# Designing a nanobody against an anti-sigma factor antagonist

The target is a bacterial anti-sigma factor antagonist, or possibly one domain of it.

Target sequence: MQMRSFWDQDVYVIELAGKLMGGPDSEGFHSQVKEAVQRGGRNVIVDLRGVDWLNSWGVGLLVSAYTTIKNSGGQLALVGCSPKVMTVFKMTRFDSVFIFADSVTGAVSKF

Starting nanobody: EVQLVESGGGLVQAGGSLRLSCVASGINIYTNIIAWYRQPPGNERDWVATIAHPVTLYADSVKGRFTVSRDNAKNTLYLQMNSLEPEDTATYYCWDHQLKIWGQGTLVTVSS

Co-folded model of the target and the binder:
């Protein structure tokens, strides 16, 4: 899984690409989330447009990010979920937890 | 060997309480997405609750009456069921979403 993060105006974006399945990439992802909070990122977007596979361990990572950001007083949105990725959120019932949007602009409007 | 074993079922009067346990062996379930389901007699399994620590989600039919908790030292998930109704009569199962395994189930009977 590839990751990069950057500011887009008032939001901190964490862009993911590849497979989000937990395992070795978990520590790197947690570090990016922690950095977002440390830099004062109140509105955080995880960009999933490049993610072609997500399993239940991957959902667990995103729940951890949600919790970390919410505990700091912030908000998390997920953008660009494919139908396949969305099915996994529905199967685990976490489709009701996250803010979802098709684009960064769409996510910003929901903050 | 990885197993989930439910216990704590029994006969209880309407309005009463029970606490179910789901004990995991062979794996630490702290980071897993675990759900409680129930199967009423002659019916399909219905979703009851899901936990991905610390977030817990509940079905509308049990919200406010049922509470999920865990004891990490015992690798155990609990379902506290209060204000039980005859409609809560079912076999209760725990399910691990990552490992795709069911427990054996524990029967709860709520008499009027």
């Amino acid at each position: 899984m590839q990751m990069r993060s950057f500011w887009d105006q008032d939001v901190y974006v964490i862009e993911l690409a590849g497979k989000l399945m937990g395992g070795p990439d978990s520590e790197g992802f947690h570090s990016q989330v922690k950095e977002a909070v440390q830099r004062g990122g109140r509105n955080v977007i995880v960009d999933l447009r490049g993610v072609d596979w997500l399993n239940s361990w991957g959902v667990g990572l995103l729940v951890s990010a949600y919790t970390t950001i919410k505990n700091s007083g912030g908000q998390l949105a997920l953008v660009g979920c494919s139908p396949k990725v969305m099915t996994v959120f529905k199967m685990t019932r976490f489709d009701s937890v996250f803010i979802f949007a098709d684009s960064v602009t769409g996510a910003v409007s929901k903050f | 060997e990885v197993q989930l074993v439910e216990s704590g079922g029994g006969l209880v009067q309407a309005g009463g309480s029970l606490r179910l346990s789901c004990v995991a062996s062979g794996i630490n379930i702290y980071t897993n997405i675990i759900a409680w389901y129930r199967q009423p007699p002659g019916n399909e399994r219905d979703w009851v609750a899901t936990i991905a620590h610390p977030v817990t989600l509940y079905a509308d039919s049990v919200k406010g009456r049922f509470t999920v908790s865990r004891d990490n030292a015992k690798n155990t998930l609990y379902l506290q069921m209060n204000s039980l109704e005859p409609e809560d009569t079912a076999t209760y199962y725990c399910w691990d979403h990552q490992l795709k395994i069911w427990g054996q189930g524990t029967l709860v009977t709520v008499s009027s």

The site is mostly helical, spanning the target's Ser56 to Thr67 and Met91 to Val97. The nanobody initially reaches it with all three binding loops (CDRs) and its framework Trp47. Numbering runs sequentially along each chain and follows no antibody scheme.

Every structure and binding effect here is computed, and none is measured. Each variant is built on the best design so far, called the baseline.

## The surface around the target's Trp57

Would the N32Y variant be a stronger or a weaker candidate for binding the target?

Prediction: Weaker, it seems. In CDR1, Asn32 only grazes the target's Trp57, whereas tyrosine rests against it. The binder's Ile33 loses the target's Thr92, however, which may outweigh the gain.

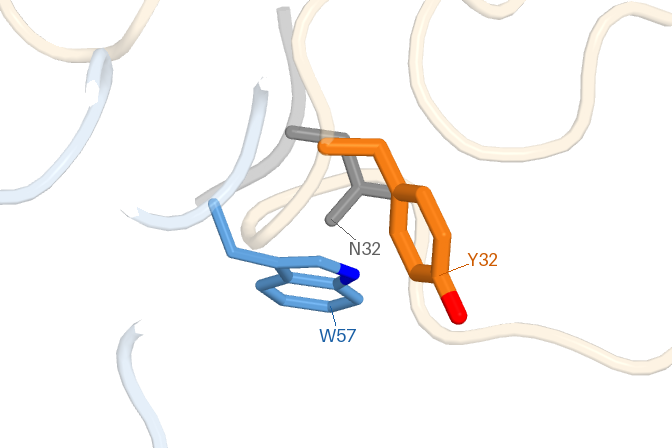
N32Y beside Trp57, with the old side chain gray, the new one orange and target residues blue. Each close-up shows one of several predicted models, with close polar atoms joined by dashes; the description keeps to bonds found in a majority of the models.

What binding outcome is expected from T31N with Q98N?

Prediction: Likely improved, and this becomes the baseline. CDR1's Asn31 brushes the target's Trp57, which threonine did not steadily reach. CDR3's Asn98 keeps glutamine's contacts with the target's Ser56 and Trp57. Such small differences do not explain the gain.

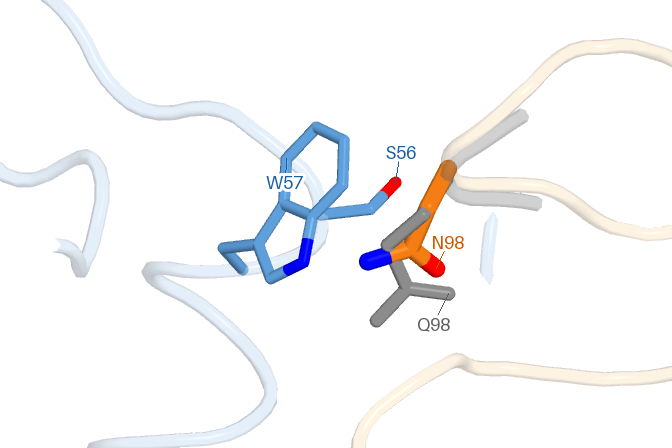
Q98N beside the target's Ser56 and Trp57.

Do T50Q, P54W, N98Q and L99F together leave the target bound more firmly?

Prediction: No, less firmly. In CDR2, Gln50 gains a hydrogen bond to the target's Thr92 backbone, and Trp54 takes over proline's contact with Thr67. In CDR3, Gln98 adds hydrogen bonds to the target's Ser56, while Phe99 meets Trp57 as leucine did. The contacts leave the decline unexplained, though all four side chains are larger and may fit less comfortably.

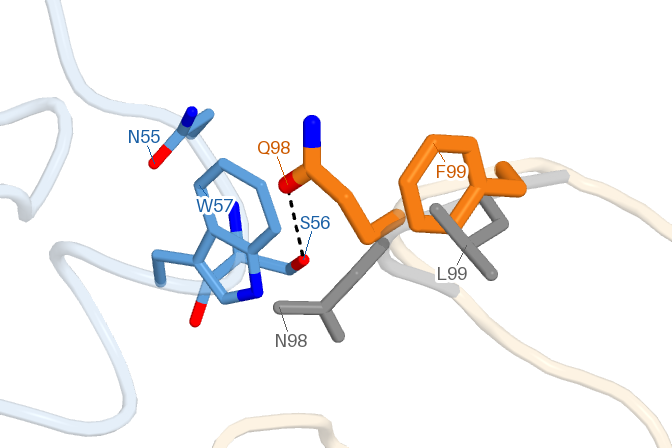
N98Q and L99F near the target's Asn55, Ser56 and Trp57.

True or false: I33L with N98S would outperform the baseline in binding.

Prediction: False, it would fall far short. Leu33 retains isoleucine's contacts with the target's Ser56, Val59 and Thr92 and adds Phe94. Ser98 hydrogen-bonds to the target's Ser56, where asparagine simply packed, but the binder's Leu99 loses Trp57. Neither mutation can be singled out.

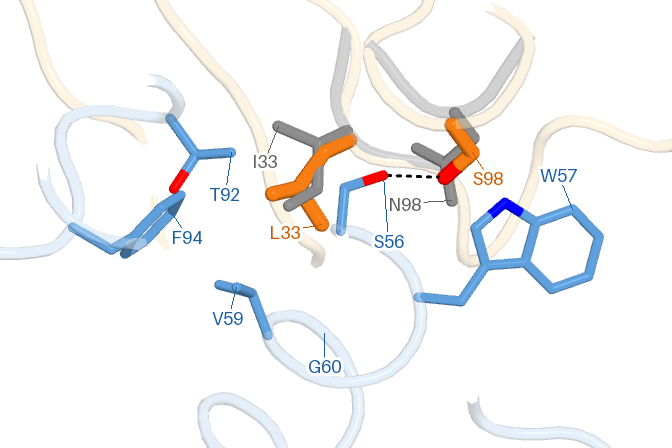
I33L and N98S among the target's Ser56, Trp57, Val59, Thr92 and Phe94.

On this baseline, would N32Y make a stronger or a weaker candidate?

Prediction: Weaker, it seems. Tyrosine again turns a glancing touch on the target's Trp57 into packing. This time no contact is lost, so the earlier loss at the target's Thr92 cannot be the whole explanation.

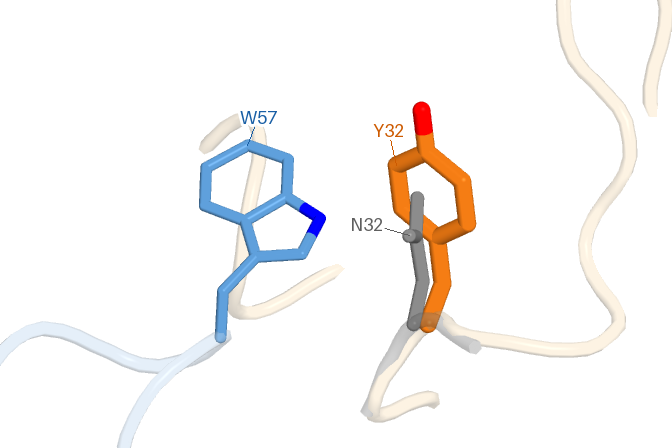
N32Y next to the target's Trp57.

## The patch around the target's Val63 and Phe94

How is A52L expected to affect binding?

Prediction: Likely improved, so Leu52 is carried forward. Like alanine, this CDR2 leucine touches the target's Val63 and Phe94. The binder's Ile33 and Thr50 now also pack against Phe94, although its Val55 loses Val63. The larger nonpolar side chain probably fills this greasy patch better.

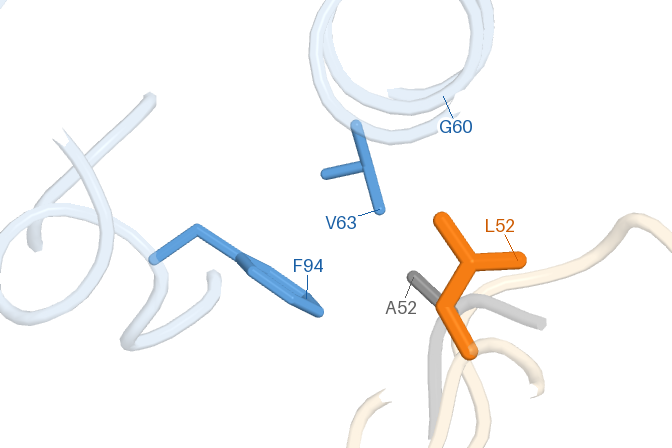
A52L with the target's Gly60, Val63 and Phe94.

Does P54N with L57D hold the target more firmly than the baseline does?

Prediction: No, less firmly. Asn54 gives up proline's contact with the target's Thr67. CDR2's Asp57 trades leucine's packing on the target's Arg93, Phe94 and Val97 for a hydrogen bond to Ser96. A charge may be a poor fit beside these nonpolar groups, even with the binder's Val55 gaining contacts.

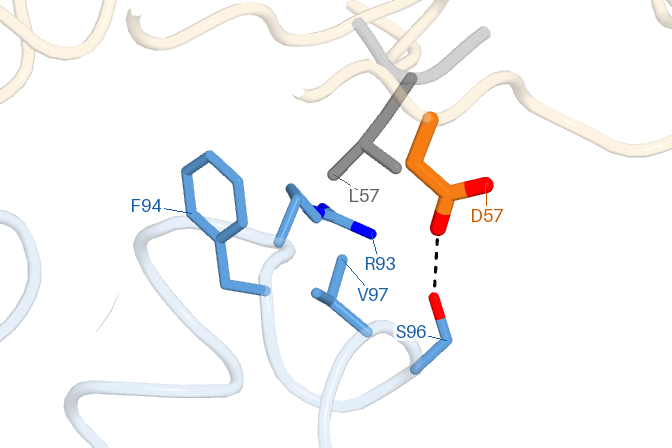
L57D near the target's Arg93, Phe94, Ser96 and Val97.

True or false: T50F would bind better than the baseline.

Prediction: False, it would do far worse. Thr50 lies against the target's Phe94, and with phenylalanine there the binder has no reliable modelled position. The ring is plausibly too bulky for this space.

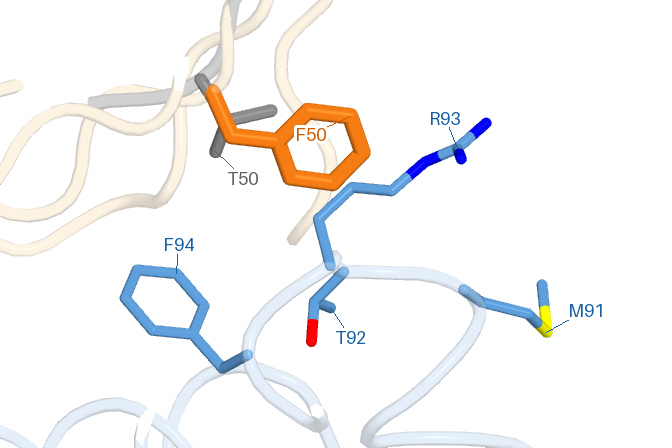
T50F overlaid on the earlier pose, by the target's Met91 through Phe94.

Would N32Y with L57V be a stronger or a weaker candidate?

Prediction: Stronger, it seems, and both mutations are kept. Tyr32 packs against the target's Trp57. Val57 keeps leucine's contacts with the target's Arg93 and Phe94 but drops Val97. The binder's Thr50 gains a hydrogen bond to the target's Thr92 backbone and its Leu52 reaches Gly60, while its Ile33 and Asn98 stop packing on Ser56. Since N32Y alone hurt earlier baselines, either valine supplies the benefit or tyrosine's effect depends on its surroundings.

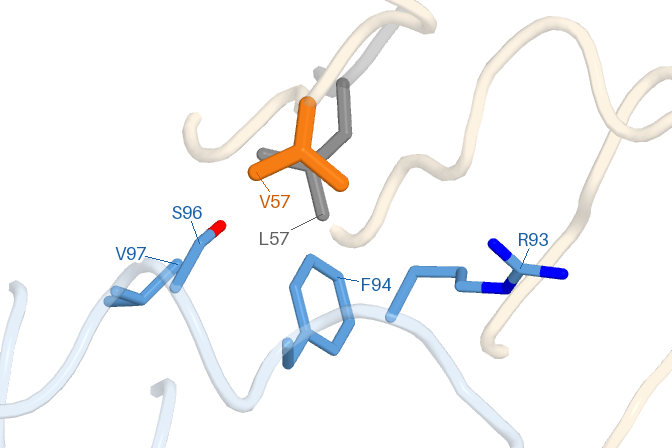
L57V beside the target's Arg93, Phe94, Ser96 and Val97.

What is the expected outcome of combining Y32L, I33H, T50W and H97Y?

Prediction: Likely much impaired, with no dependable binding arrangement. The replaced residues touched the target's Ser56, Trp57, Val59, Thr92 and Phe94. Tryptophan at binder position 50 may crowd the interface, and histidine at 33 brings polarity to a nonpolar surface, but their effects cannot be separated.

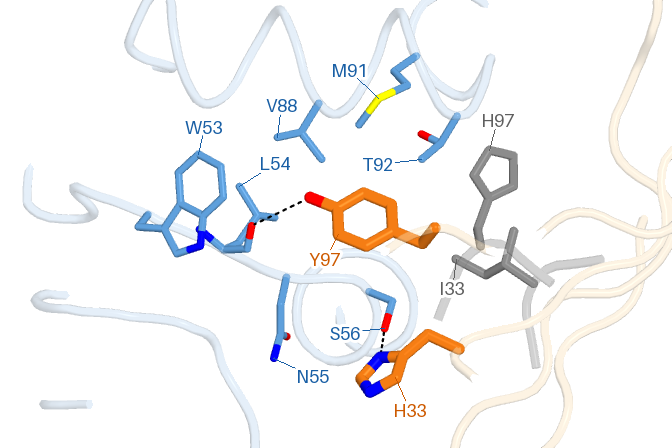
H97Y and I33H near the target's Asn55, Ser56, Met91 and Thr92.

Is the target held more firmly with L52I and V57F?

Prediction: No, far less firmly, and the complex cannot be modelled with confidence. Leu52 covered the target's Gly60, Val63 and Phe94, and Val57 met Arg93 and Phe94. Both replacements remain nonpolar, so shape may be the trouble: isoleucine branches nearer the backbone, and phenylalanine needs more room.

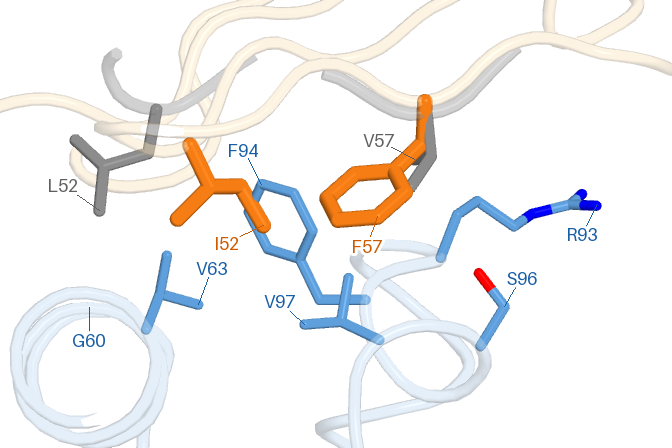
L52I and V57F overlaid on the earlier pose, around the target's Val63, Arg93 and Phe94.

True or false: I33N, I51T, L52F and V57E together would beat the baseline.

Prediction: False, they would bind far worse, leaving the binder's placement uncertain. All four original side chains bordered the target's Phe94, Ile51 only lightly. Making three polar or charged and enlarging the other probably disrupts this hydrophobic cluster.

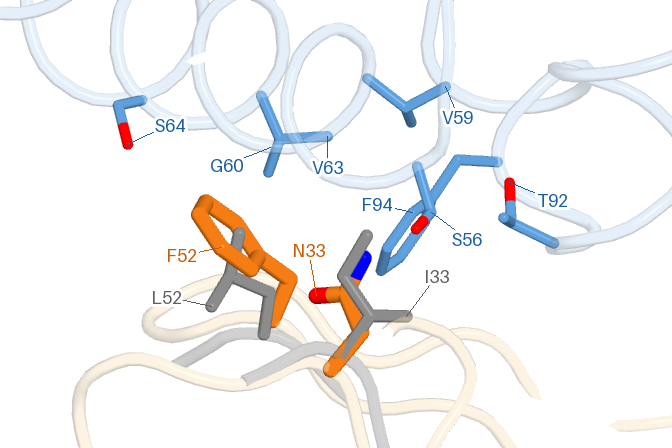
L52F and I33N overlaid on the earlier pose, near the target's Val59, Val63 and Phe94.

## The target's Ser56, Trp57 and neighboring helical surface

Would Y32D be a stronger or a weaker candidate?

Prediction: Weaker, it seems. Aspartate only skims the target's Trp57, though the binder's Ile33 regains Ser56. On this baseline, tyrosine's broad ring appears to suit the tryptophan better than a short, charged group does.

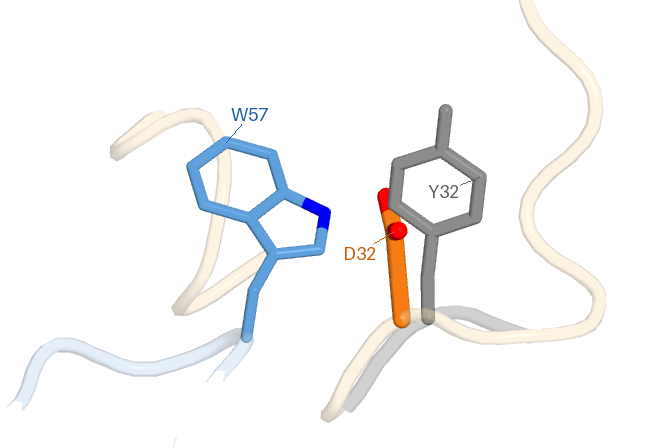
Y32D beside the target's Trp57.

What should H97G with N98D do to binding?

Prediction: Likely impair it severely. Gly97 loses histidine's packing on the target's Thr92 and its backbone hydrogen bond to Ser56. Asp98 still bonds to the target's Ser56 but leaves Trp57. The binder's Tyr32, Ile33 and Leu52 lose Trp57, Phe94 and Val63, respectively, while the latter two find other partners. Glycine's flexibility or the new charge may shift the whole binder.

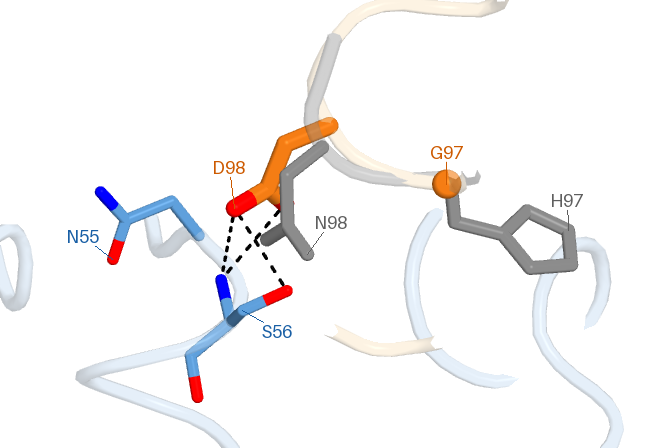
N98D and H97G by the target's Asn55 and Ser56, with the old binder overlaid on the new pose.

Does T50I give a firmer hold on the target?

Prediction: No, a far weaker one, with no trustworthy placement. Thr50 packed against the target's Phe94 and hydrogen-bonded to the Thr92 backbone. Isoleucine is somewhat larger and lacks the hydroxyl, suggesting that this spot needs a small, partly polar residue.

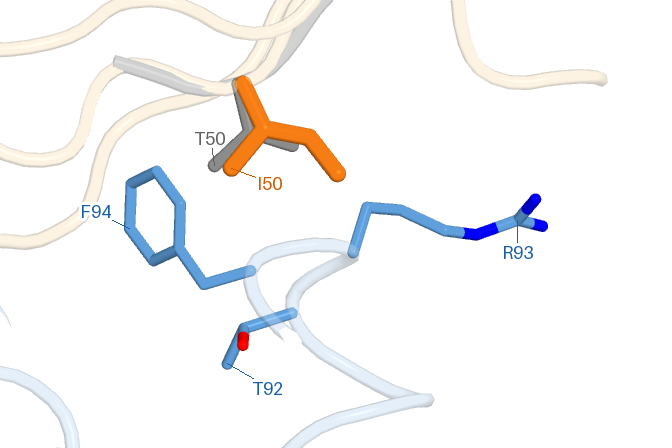
T50I overlaid on the earlier pose, beside the target's Thr92, Arg93 and Phe94.

True or false: H53F, P54D, V57T and H97D together would outperform the baseline.

Prediction: True, and all four are carried forward. Phe53 packs against the target's Val63 and Ser64, where histidine had no steady partner. Thr57 exchanges valine's packing for a hydrogen bond to the target's Arg93 backbone. Asp97 gives up the target's Thr92 but keeps the backbone bond to Ser56 and adds another bond there. Together these gains may outweigh the losses, which include proline's contact with the target's Thr67 and the binder's Thr50 hydrogen bond.

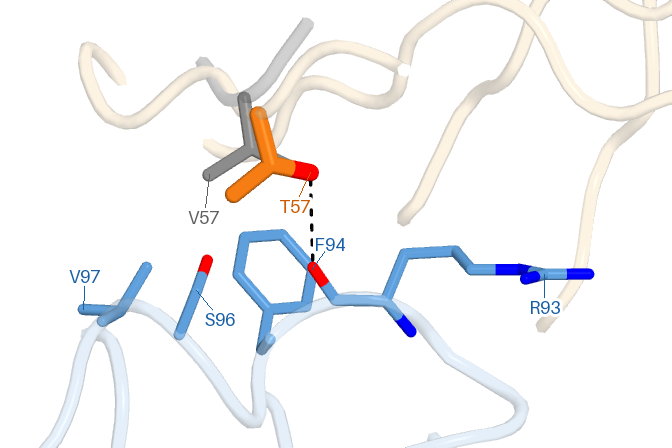
V57T near the target's Arg93, Phe94, Ser96 and Val97.

Would Y32W, I51V, L52F and D97W make a stronger or a weaker candidate?

Prediction: Much weaker, it seems. The first three keep their predecessors' target contacts. Trp97 replaces aspartate's hydrogen bonds to the target's Ser56 with packing on Met91 and Thr92, and the binder's Phe53 loses Val63. New hydrogen bonds from the binder's Thr50 and Asn98 apparently do not compensate.

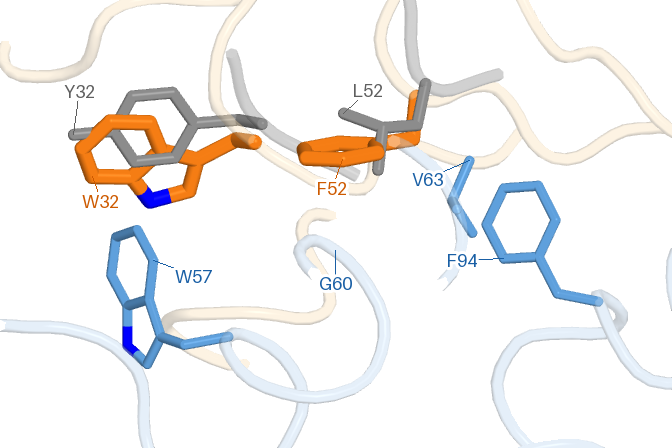
L52F and Y32W with the target's Trp57, Gly60, Val63 and Phe94.

What binding outcome is expected from Y32L with L52F?

Prediction: Likely much impaired. Leu32 still meets the target's Trp57, and Phe52 still covers Gly60, Val63 and Phe94. Yet the binder's Phe53 again loses Val63. Because L52F accompanies that loss both times, its ring may displace its neighbor, although it is never tested alone.

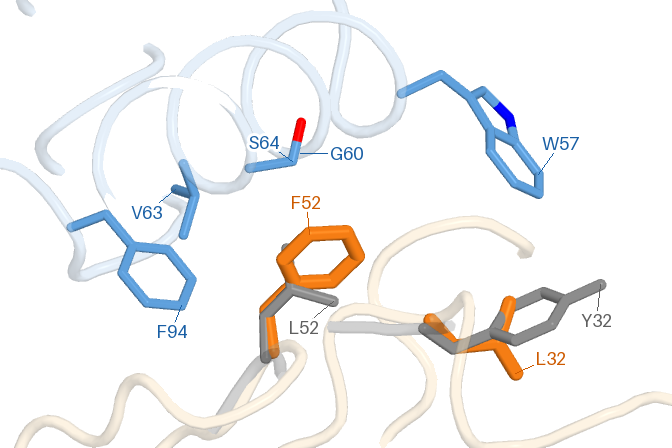
L52F and Y32L near the target's Trp57, Val63, Ser64 and Phe94.

## What the target wants from a binder

The best design carries T31N, N32Y, A52L, H53F, P54D, L57T, H97D and Q98N. It is predicted to bind far better than the starting nanobody, with a confidently modelled interface.

Its sequence: EVQLVESGGGLVQAGGSLRLSCVASGINIYNYIIAWYRQPPGNERDWVATILFDVTTYADSVKGRFTVSRDNAKNTLYLQMNSLEPEDTATYYCWDDNLKIWGQGTLVTVSS

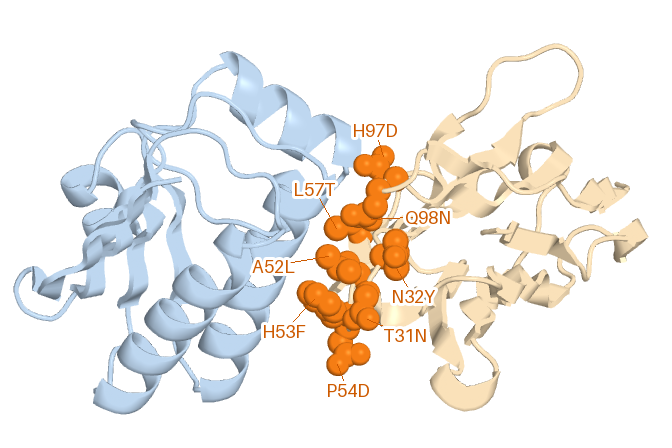
The whole complex, with the target pale blue, the binder pale orange and side chains that differ from the start as orange spheres.

The predictions favor a closely fitted nonpolar core over the target's Val59, Val63 and Phe94, supplied by the binder's Ile33, Leu52, Phe53 and Val55. Leucine at 52 has the clearest support, since it helps on its own. Beside it, position 50 favors threonine: phenylalanine and isoleucine each fare very poorly.

At the edges, the predictions favor small hydrogen-bonding side chains, with the binder's Thr57 at the target's Arg93 backbone and its Asp97 at Ser56, though both arrive in a group. The binder's Trp47 packs against Arg93, while its Asn98 and Tyr32 cover the target's Trp57. That tyrosine is preferred to aspartate but does not help in every setting.

The modelled results argue against extra bulk at binder position 50 and, less conclusively, phenylalanine at 52, acidic residues at 57, and glycine or tryptophan at 97. Added contacts alone are a poor guide, because fit appears to matter more.